# Varying an antibody against beta-L-arabinobiosidase

The target was beta-L-arabinobiosidase (HypBA2) from Bifidobacterium longum subsp. longum, represented by a sequence that may be a single domain of the enzyme. The site combined beta strands and neighboring loops, and the binder was an antibody Fv. All structures were computed, and every change in binding came from how a structure prediction model rated the interface, with nothing measured.

Target sequence: TNVDSASKSTTNVAKDADVTGTTYAEKDTNYPAKNAVDGKTVMESFWGTKGSENKTDTLNIKFKDGKQKIDDIRLYFYQSSSSQTISGYAEPANYKLEYQKDDGTWAPIADQVRTPNYAGANYNRIQFTPVETTTIRVTFTPQAGMAVGVKEIEAYNT

Starting antibody: VH: QVQLVQSGAEVKKPGASVKVSCKAFGYTFTDYYLHWVRQAPGQGLEWVGWINPVRGDTIYAQKFQGRVTMTRDTSISTAYMELSRLRSDDTAVYYCARDRGTYWPPYFDYWGQGTMVTVSS VL: DIQMTQSPSSVSASVGDRVTIACRASQSITDYLNWYQQRPGKAPQLLIYYASALQSGVPSRFSGSGSGTDFTLTINSLQPEDFATYYCQQDYSYPWTFGGGTKLEIK

Co-folded model of the target and the binder:
Amino acid sequence: TNVDSASKSTTNVAKDADVTGTTYAEKDTNYPAKNAVDGKTVMESFWGTKGSENKTDTLNIKFKDGKQKIDDIRLYFYQSSSSQTISGYAEPANYKLEYQKDDGTWAPIADQVRTPNYAGANYNRIQFTPVETTTIRVTFTPQAGMAVGVKEIEAYNT
Amino acid sequence: QVQLVQSGAEVKKPGASVKVSCKAFGYTFTDYYLHWVRQAPGQGLEWVGWINPVRGDTIYAQKFQGRVTMTRDTSISTAYMELSRLRSDDTAVYYCARDRGTYWPPYFDYWGQGTMVTVSS
Amino acid sequence: DIQMTQSPSSVSASVGDRVTIACRASQSITDYLNWYQQRPGKAPQLLIYYASALQSGVPSRFSGSGSGTDFTLTINSLQPEDFATYYCQQDYSYPWTFGGGTKLEIK
Repeated sequence: TNVDSASKSTTNVAKDADVTGTTYAEKDTNYPAKNAVDGKTVMESFWGTKGSENKTDTLNIKFKDGKQKIDDIRLYFYQSSSSQTISGYAEPANYKLEYQKDDGTWAPIADQVRTPNYAGANYNRIQFTPVETTTIRVTFTPQAGMAVGVKEIEAYNT
Repeated sequence: QVQLVQSGAEVKKPGASVKVSCKAFGYTFTDYYLHWVRQAPGQGLEWVGWINPVRGDTIYAQKFQGRVTMTRDTSISTAYMELSRLRSDDTAVYYCARDRGTYWPPYFDYWGQGTMVTVSS
Repeated sequence: DIQMTQSPSSVSASVGDRVTIACRASQSITDYLNWYQQRPGKAPQLLIYYASALQSGVPSRFSGSGSGTDFTLTINSLQPEDFATYYCQQDYSYPWTFGGGTKLEIK
């Protein structure tokens, strides 16, 4: 009855993932996509979309250890404040979560429970019916006039 | 139980503005996005946009940019859609609809009863 | 903007018939396709989400299929309450868009 509980892990499988499929990397900046998977949720380590002319931008996360079973994603957004030197960032208006199927096509992550239901200013937890995949991607729709900063994305099997 | 109750029918002249309200019952208003969808008589459905009730930020369909404003008053769990510079082809039933949040961006699980807006010269 | 094209625009059928309704997206939307039913004078109601998932409380005679650009709603063994207008809708990218609708009429 508890077969699934015996396979649970507290390991963040997104740490140090291959992010080369990401749609935007600001050139000549300290805010590259790898900052979203470096294991740090601090304010100076984020992937930033400032300067992007794309309508949306997608963070692509290919797990370093190959195919993983996951059911829990955590997203940490950067937001600018008057006390900080880095300006123009806010949490996205919305975000879309997908996983890559074995045949290389993409599908939505079904049956998500988001805490909070909207894109929260800092911490977001997304729980879902488990998927087995090598790769996830998250597409961000920015708020008008703002860029998106992702401090970290984590993925777990809880 | 979840219910969205909209304001009554409106008759307007071209060039005027209309503001439709949508009051939410039976759930925490600020936990879900609220959308507006319209339907011209005998025609299909057309998405107008949505509002995040916590922050108040919006996304509008490009067709309505510059003419539509969506707002909310969280103290009375009510969302509003205002459409300005009305034309005869804005005649439609306007619905508010809640997205469910489980399948993101999600489908509309509850809809208001609709508000008929008639624009006639 | 992603345009959604439904066919046919109307269909006449009898109770007990099997009906299929097609929906085509102007570009790939993967599985981000919803189906709604609208009875006369009523707001639409969700039937199918992400192409093939049945909303709670929707009878099993409804099914959805497809991915990418081509999608189908199938109604097996039509019942009197199924005579309504059906809309597909994509939620892949803003602005969200609906198909033109398919009116299902009693023969």

Numbering runs sequentially along each chain, without a standard antibody scheme. Antibody residues are labeled heavy or light, and each round began from the running best.

## The light chain loops and their heavy chain neighbors

Round 1 combined light Thr30Arg with light Tyr94Arg, and the variant was expected to be a far weaker binder than the start. Light Tyr94, in CDR-L3, had hydrogen-bonded to target Asn94 and rested against target Thr141, while light Thr30, in CDR-L1, had only grazed the site. No reliable pose emerged. A flexible, charged arginine may have been a poor replacement for the ring, but either substitution could have been responsible. The start remained the running best.

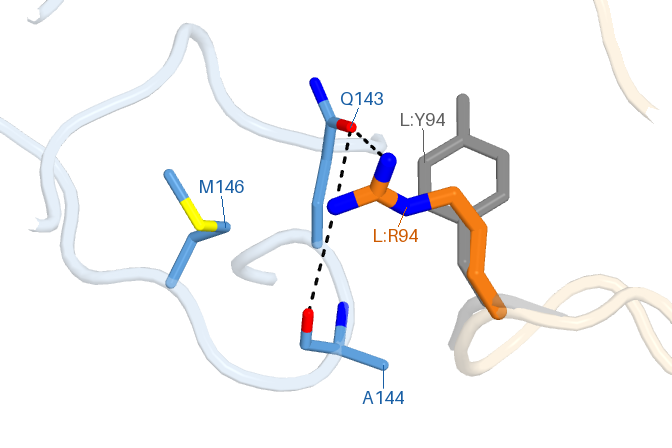
Light Tyr94Arg near target Gln143, Ala144 and Met146, with the old binder overlaid on the new pose, the old side chain gray, the new one orange and target residues blue. Throughout, dashed lines are the polar contacts of just the one model drawn; the text counts only contacts that most of the models share.

In round 2, heavy Gly101Ser and light Ala53Arg were together predicted to boost binding. Neither original residue had made steady contact. Light Arg53, in CDR-L2, now formed a salt bridge with target Asp111, whereas heavy Ser101, in CDR-H3, merely brushed target Asn117. Elsewhere, hydrogen bonds to the target backbone appeared at Pro108 and Asp111, although heavy Arg55 lost its salt bridge to target Glu91. A long, positive side chain reaching a carboxylate was the likeliest benefit, though it was not tested alone. Both substitutions were carried forward.

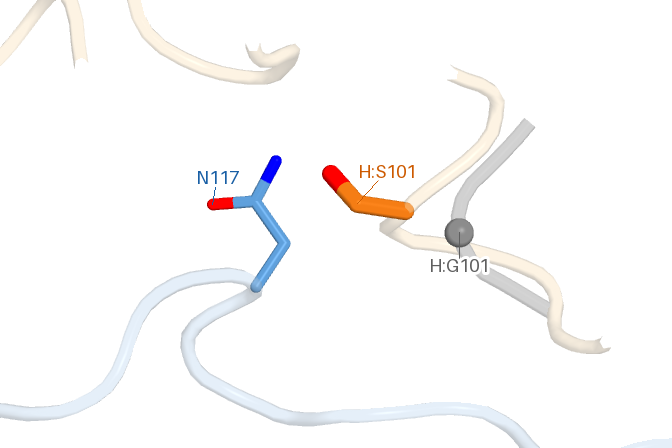
Heavy Gly101Ser beside target Asn117.

Light Tyr32Gln and light Ser93Thr, paired in round 3, were strongly disfavored by the calculation. The ring of light Tyr32, in CDR-L1, had lain against target Lys96 and Pro108, while light Ser93, in CDR-L3, had lacked a steady partner. The variant could not be placed with confidence. Aromatic rings offer a broad face to proline and to the hydrocarbon part of lysine, so losing that face plausibly mattered. Neither change was kept.

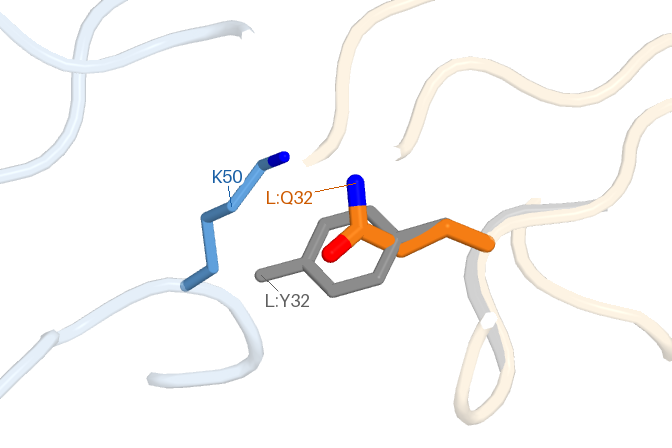
Light Tyr32Gln near target Lys50, with the old binder overlaid on the new pose.

Round 4 introduced heavy Tyr32Thr and light Ser93Ile, which left the design about level with the running best by the score. Heavy position 32, in CDR-H1, skimmed target Asn117 with either side chain. Light Ile93 gained packing against target Lys55 and Thr56, but heavy Trp104 lost contacts with target Asn94 and Asp111. Gains and losses may have canceled, and the running best stood.

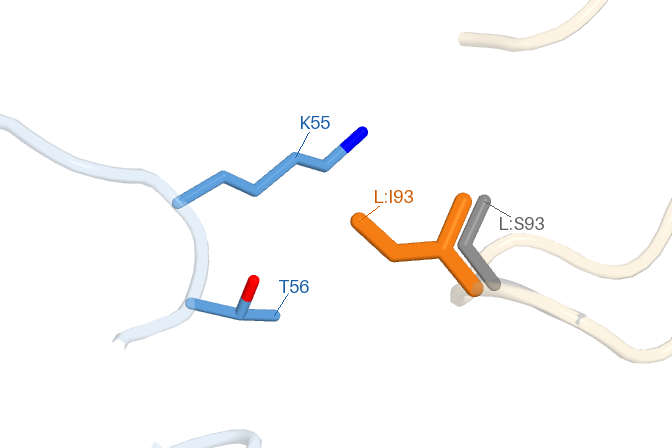
Light Ser93Ile with target Lys55 and Thr56.

With light Tyr50Phe and light Tyr94Thr, the round 5 variant underperformed badly in silico. Light Tyr50, in CDR-L2, had packed against target Pro108 and Ala110 and hydrogen-bonded to the proline's backbone. Light Tyr94 had engaged target Lys55, Asn94 and Thr141. Phenylalanine lacks tyrosine's hydroxyl, and threonine lacks its ring and reach, so either loss could have counted, but there was no dependable pose to inspect. The pair was dropped.

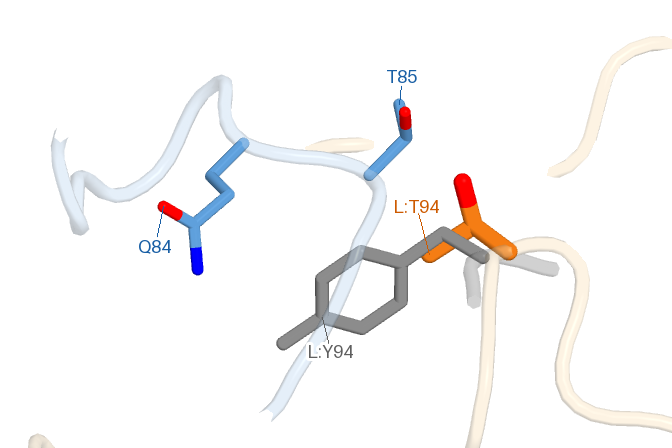
Light Tyr94Thr near target Gln84 and Thr85, with the old binder superimposed on the new pose.

## Around target Asn94, Lys55 and Tyr118

Round 6 brought heavy Pro106Tyr and light Ser93Asp, and the result was superior by the score. Both positions had lacked steady contacts. Heavy Tyr106, in CDR-H3, now packed against target Asn94 and hydrogen-bonded to it, while light Asp93 formed a salt bridge with target Lys55. Heavy Arg55 also regained its bridge to target Glu91. A hydroxyl suits an amide and a carboxylate suits a lysine, so both substitutions may have contributed. This variant became the running best.

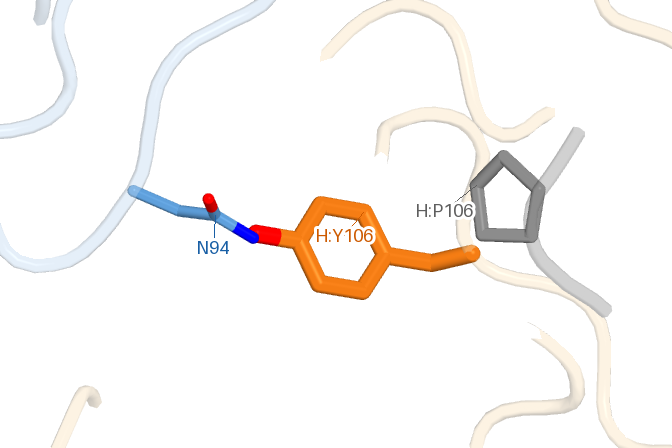
Heavy Pro106Tyr beside target Asn94, with the old binder overlaid on the new pose.

Heavy Val54Met and light Thr30Gly, in round 7, were predicted to leave binding about the same. Methionine at heavy position 54, in CDR-H2, leaned on target Tyr118 as valine had, and light Gly30 gave up only a glancing contact with target Trp106. The longer hydrophobic side chain apparently offered little extra, and neither substitution was retained.

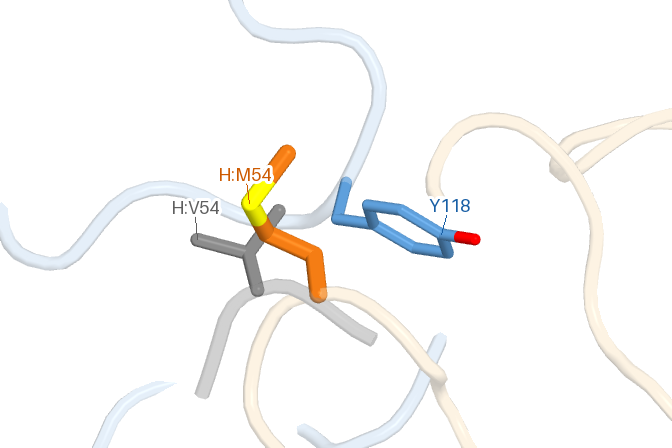
Heavy Val54Met next to target Tyr118.

Round 8 paired heavy Tyr103Lys with light Asp93Ser and was predicted to diminish binding sharply. Heavy Tyr103, in CDR-H3, had packed against target Gln112 and Arg114, and light Asp93 had paired with target Lys55. The antibody now adopted a different pose, with heavy Lys103 forming a salt bridge to target Asp57 and light Ser93 lying against target Thr85 and Ile86. Placing a lysine near target Arg114 while removing a charge pair may have unsettled the original arrangement. New contacts alone were thus no sign of improvement, and the variant was discarded.

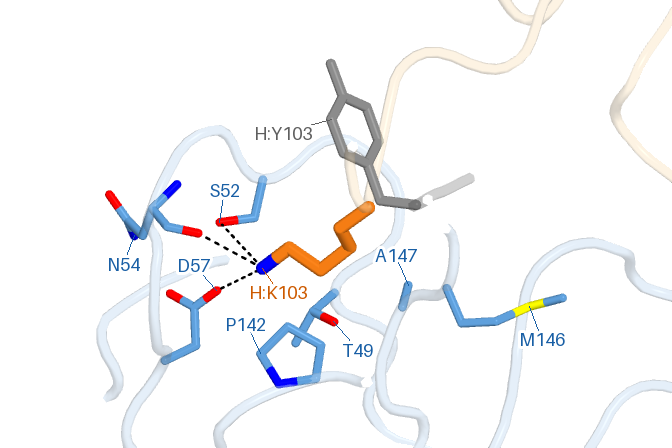
Heavy Tyr103Lys among target Ser52, Asn54, Asp57, Pro142 and Met146, with the old binder superimposed on the new pose.

## Polar contacts at target Asn117, Gln143 and Asn94

In round 9, heavy Asp31Asn with light Thr30Gly was neither favored nor disfavored by the calculation. Heavy position 31, in CDR-H1, hydrogen-bonded to target Asn117 as either an acid or an amide, suggesting that this contact needed no charge. Light Gly30 again had no steady partner. The running best was unchanged.

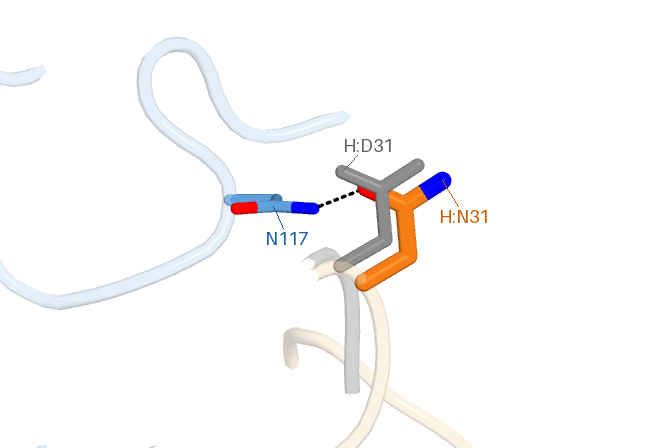
Heavy Asp31Asn beside target Asn117.

The round 10 variant, carrying heavy Asp57Glu and light Asp93Ser, was far inferior by the score. Heavy Asp57, in CDR-H2, had sat against target Gln143, and serine could not reproduce the salt bridge from light Asp93 to target Lys55. No trustworthy pose was found. Earlier designs had tolerated light Ser93, so the extra length of glutamate, or the combination, may have been the problem. Both changes were set aside.

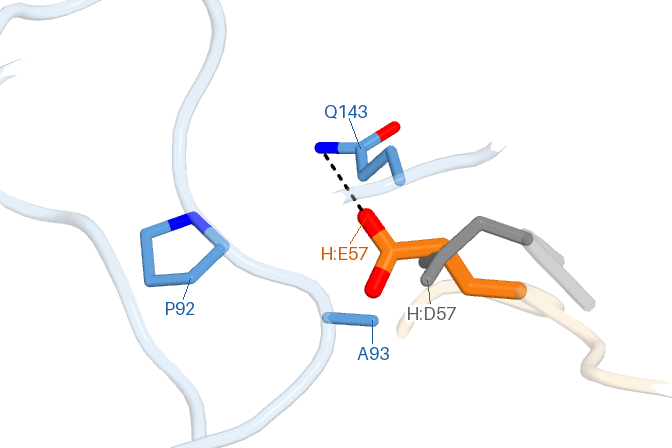
Heavy Asp57Glu with target Pro92, Ala93 and Gln143.

Round 11 tested heavy Tyr106His alone, and it performed on a par with the running best in silico. Histidine preserved the hydrogen bond to target Asn94 without tyrosine's packing, which suggested that either polar ring could serve there. Tyrosine stayed in the design.

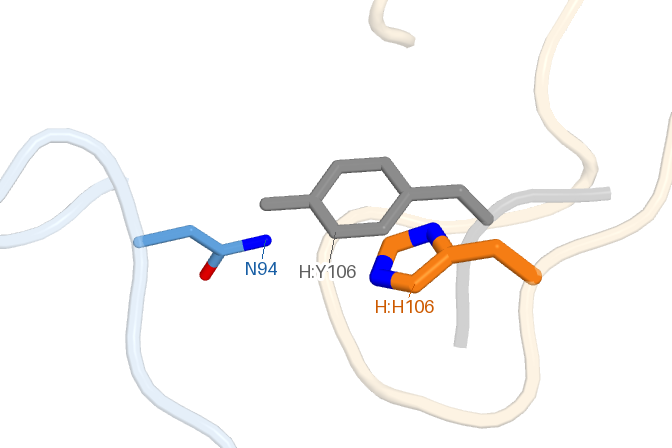
Heavy Tyr106His next to target Asn94.

## The target surface from Arg114 to Tyr118

Heavy Thr102Gly and light Thr30Ser came together in round 12 and outperformed the running best in silico. Heavy Thr102, in CDR-H3, had packed against target Asn117 and hydrogen-bonded to its backbone. Glycine instead used its own backbone to bond with target Arg114 and the backbone of target Asn117, perhaps helped by its flexibility. Light Ser30 turned a faint touch on target Trp106 into a hydrogen bond with that residue's backbone. Smaller residues may have allowed better geometry at either position, and both were carried forward.

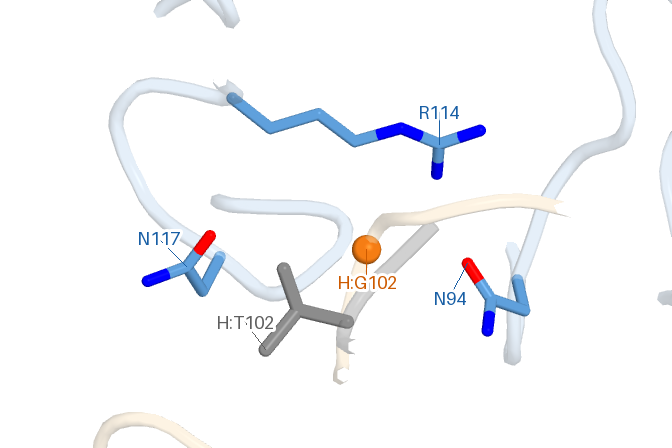
Heavy Thr102Gly with target Asn94, Arg114 and Asn117.

Round 13 combined heavy Tyr33Leu and heavy Val54Trp, giving what was expected to be a weaker binder. Heavy Tyr33, in CDR-H1, had hydrogen-bonded to the backbone of target Ala93 and packed against target Asn94 and Tyr118, whereas leucine only just reached Asn94. Heavy Trp54 kept the packing against target Tyr118 and added a hydrogen bond, but heavy Gly102 lost its backbone bond to target Asn117. The missing tyrosine seemed the likelier cause, although the bulky tryptophan could also have disturbed its neighbors. Neither was adopted.

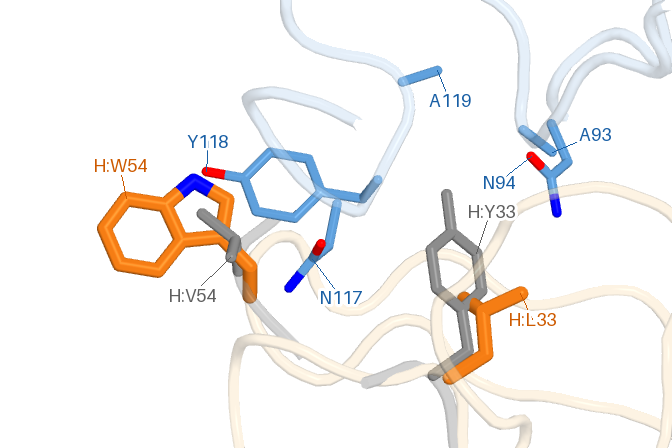
Heavy Tyr33Leu and heavy Val54Trp with target Ala93, Asn94, Asn117, Tyr118 and Ala119.

In round 14, heavy Gly102Trp by itself was predicted to make little difference to binding. Tryptophan exchanged glycine's hydrogen bonds for packing against target Asn117 and Tyr118 and a bond from its own backbone to target Asn94. The position evidently had room for a large side chain, and the trade appeared roughly even. Glycine was retained.

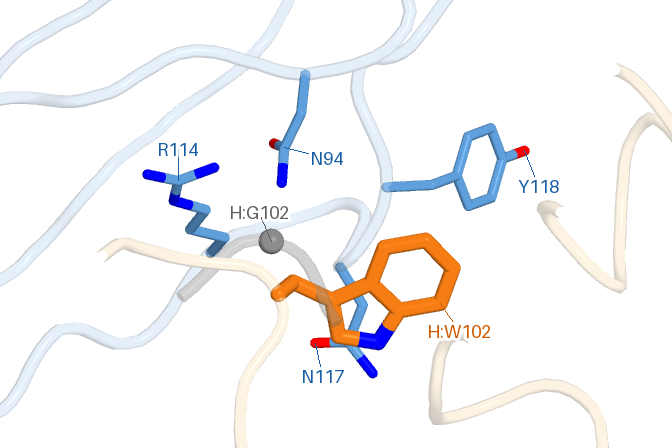
Heavy Gly102Trp among target Asn94, Arg114, Asn117 and Tyr118.

## The whole interface

The best design overall came from round 12 and was expected to be a far stronger binder than the start. It carried heavy Gly101Ser, Thr102Gly and Pro106Tyr with light Thr30Ser, Ala53Arg and Ser93Asp, and its interface was predicted with confidence.

Final antibody: VH: QVQLVQSGAEVKKPGASVKVSCKAFGYTFTDYYLHWVRQAPGQGLEWVGWINPVRGDTIYAQKFQGRVTMTRDTSISTAYMELSRLRSDDTAVYYCARDRSGYWPYYFDYWGQGTMVTVSS VL: DIQMTQSPSSVSASVGDRVTIACRASQSISDYLNWYQQRPGKAPQLLIYYASRLQSGVPSRFSGSGSGTDFTLTINSLQPEDFATYYCQQDYDYPWTFGGGTKLEIK

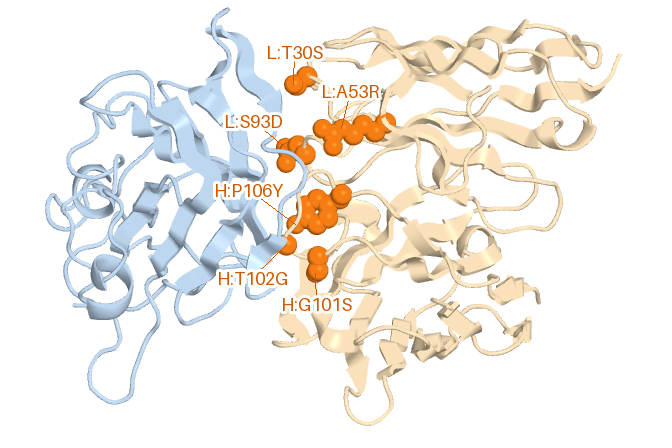
The final complex, with the target pale blue, the antibody pale orange and side chains that differ from the start as orange spheres.

The predictions favored an aromatic center, with heavy Tyr33 and a polar ring at heavy 106 meeting target Asn94, heavy Tyr103 on target Gln112, and heavy Trp104 on target Lys96. Light Tyr32 and Tyr50 covered target Pro108, and light Tyr94 lay against target Thr141. Around that center, the favored designs had complementary charges, positive at light 53 for target Asp111 and negative at light 93 for target Lys55, plus a small hydroxyl at light 30. Heavy 31 accepted aspartate or asparagine, heavy 54 valine or methionine, and heavy 102 glycine or tryptophan.

The calculation argued against replacing the contacting tyrosines with nonaromatic residues, and against lengthening heavy Asp57 while removing light Asp93. Every gain and loss came from paired substitutions, so the preference at any one position remained an inference.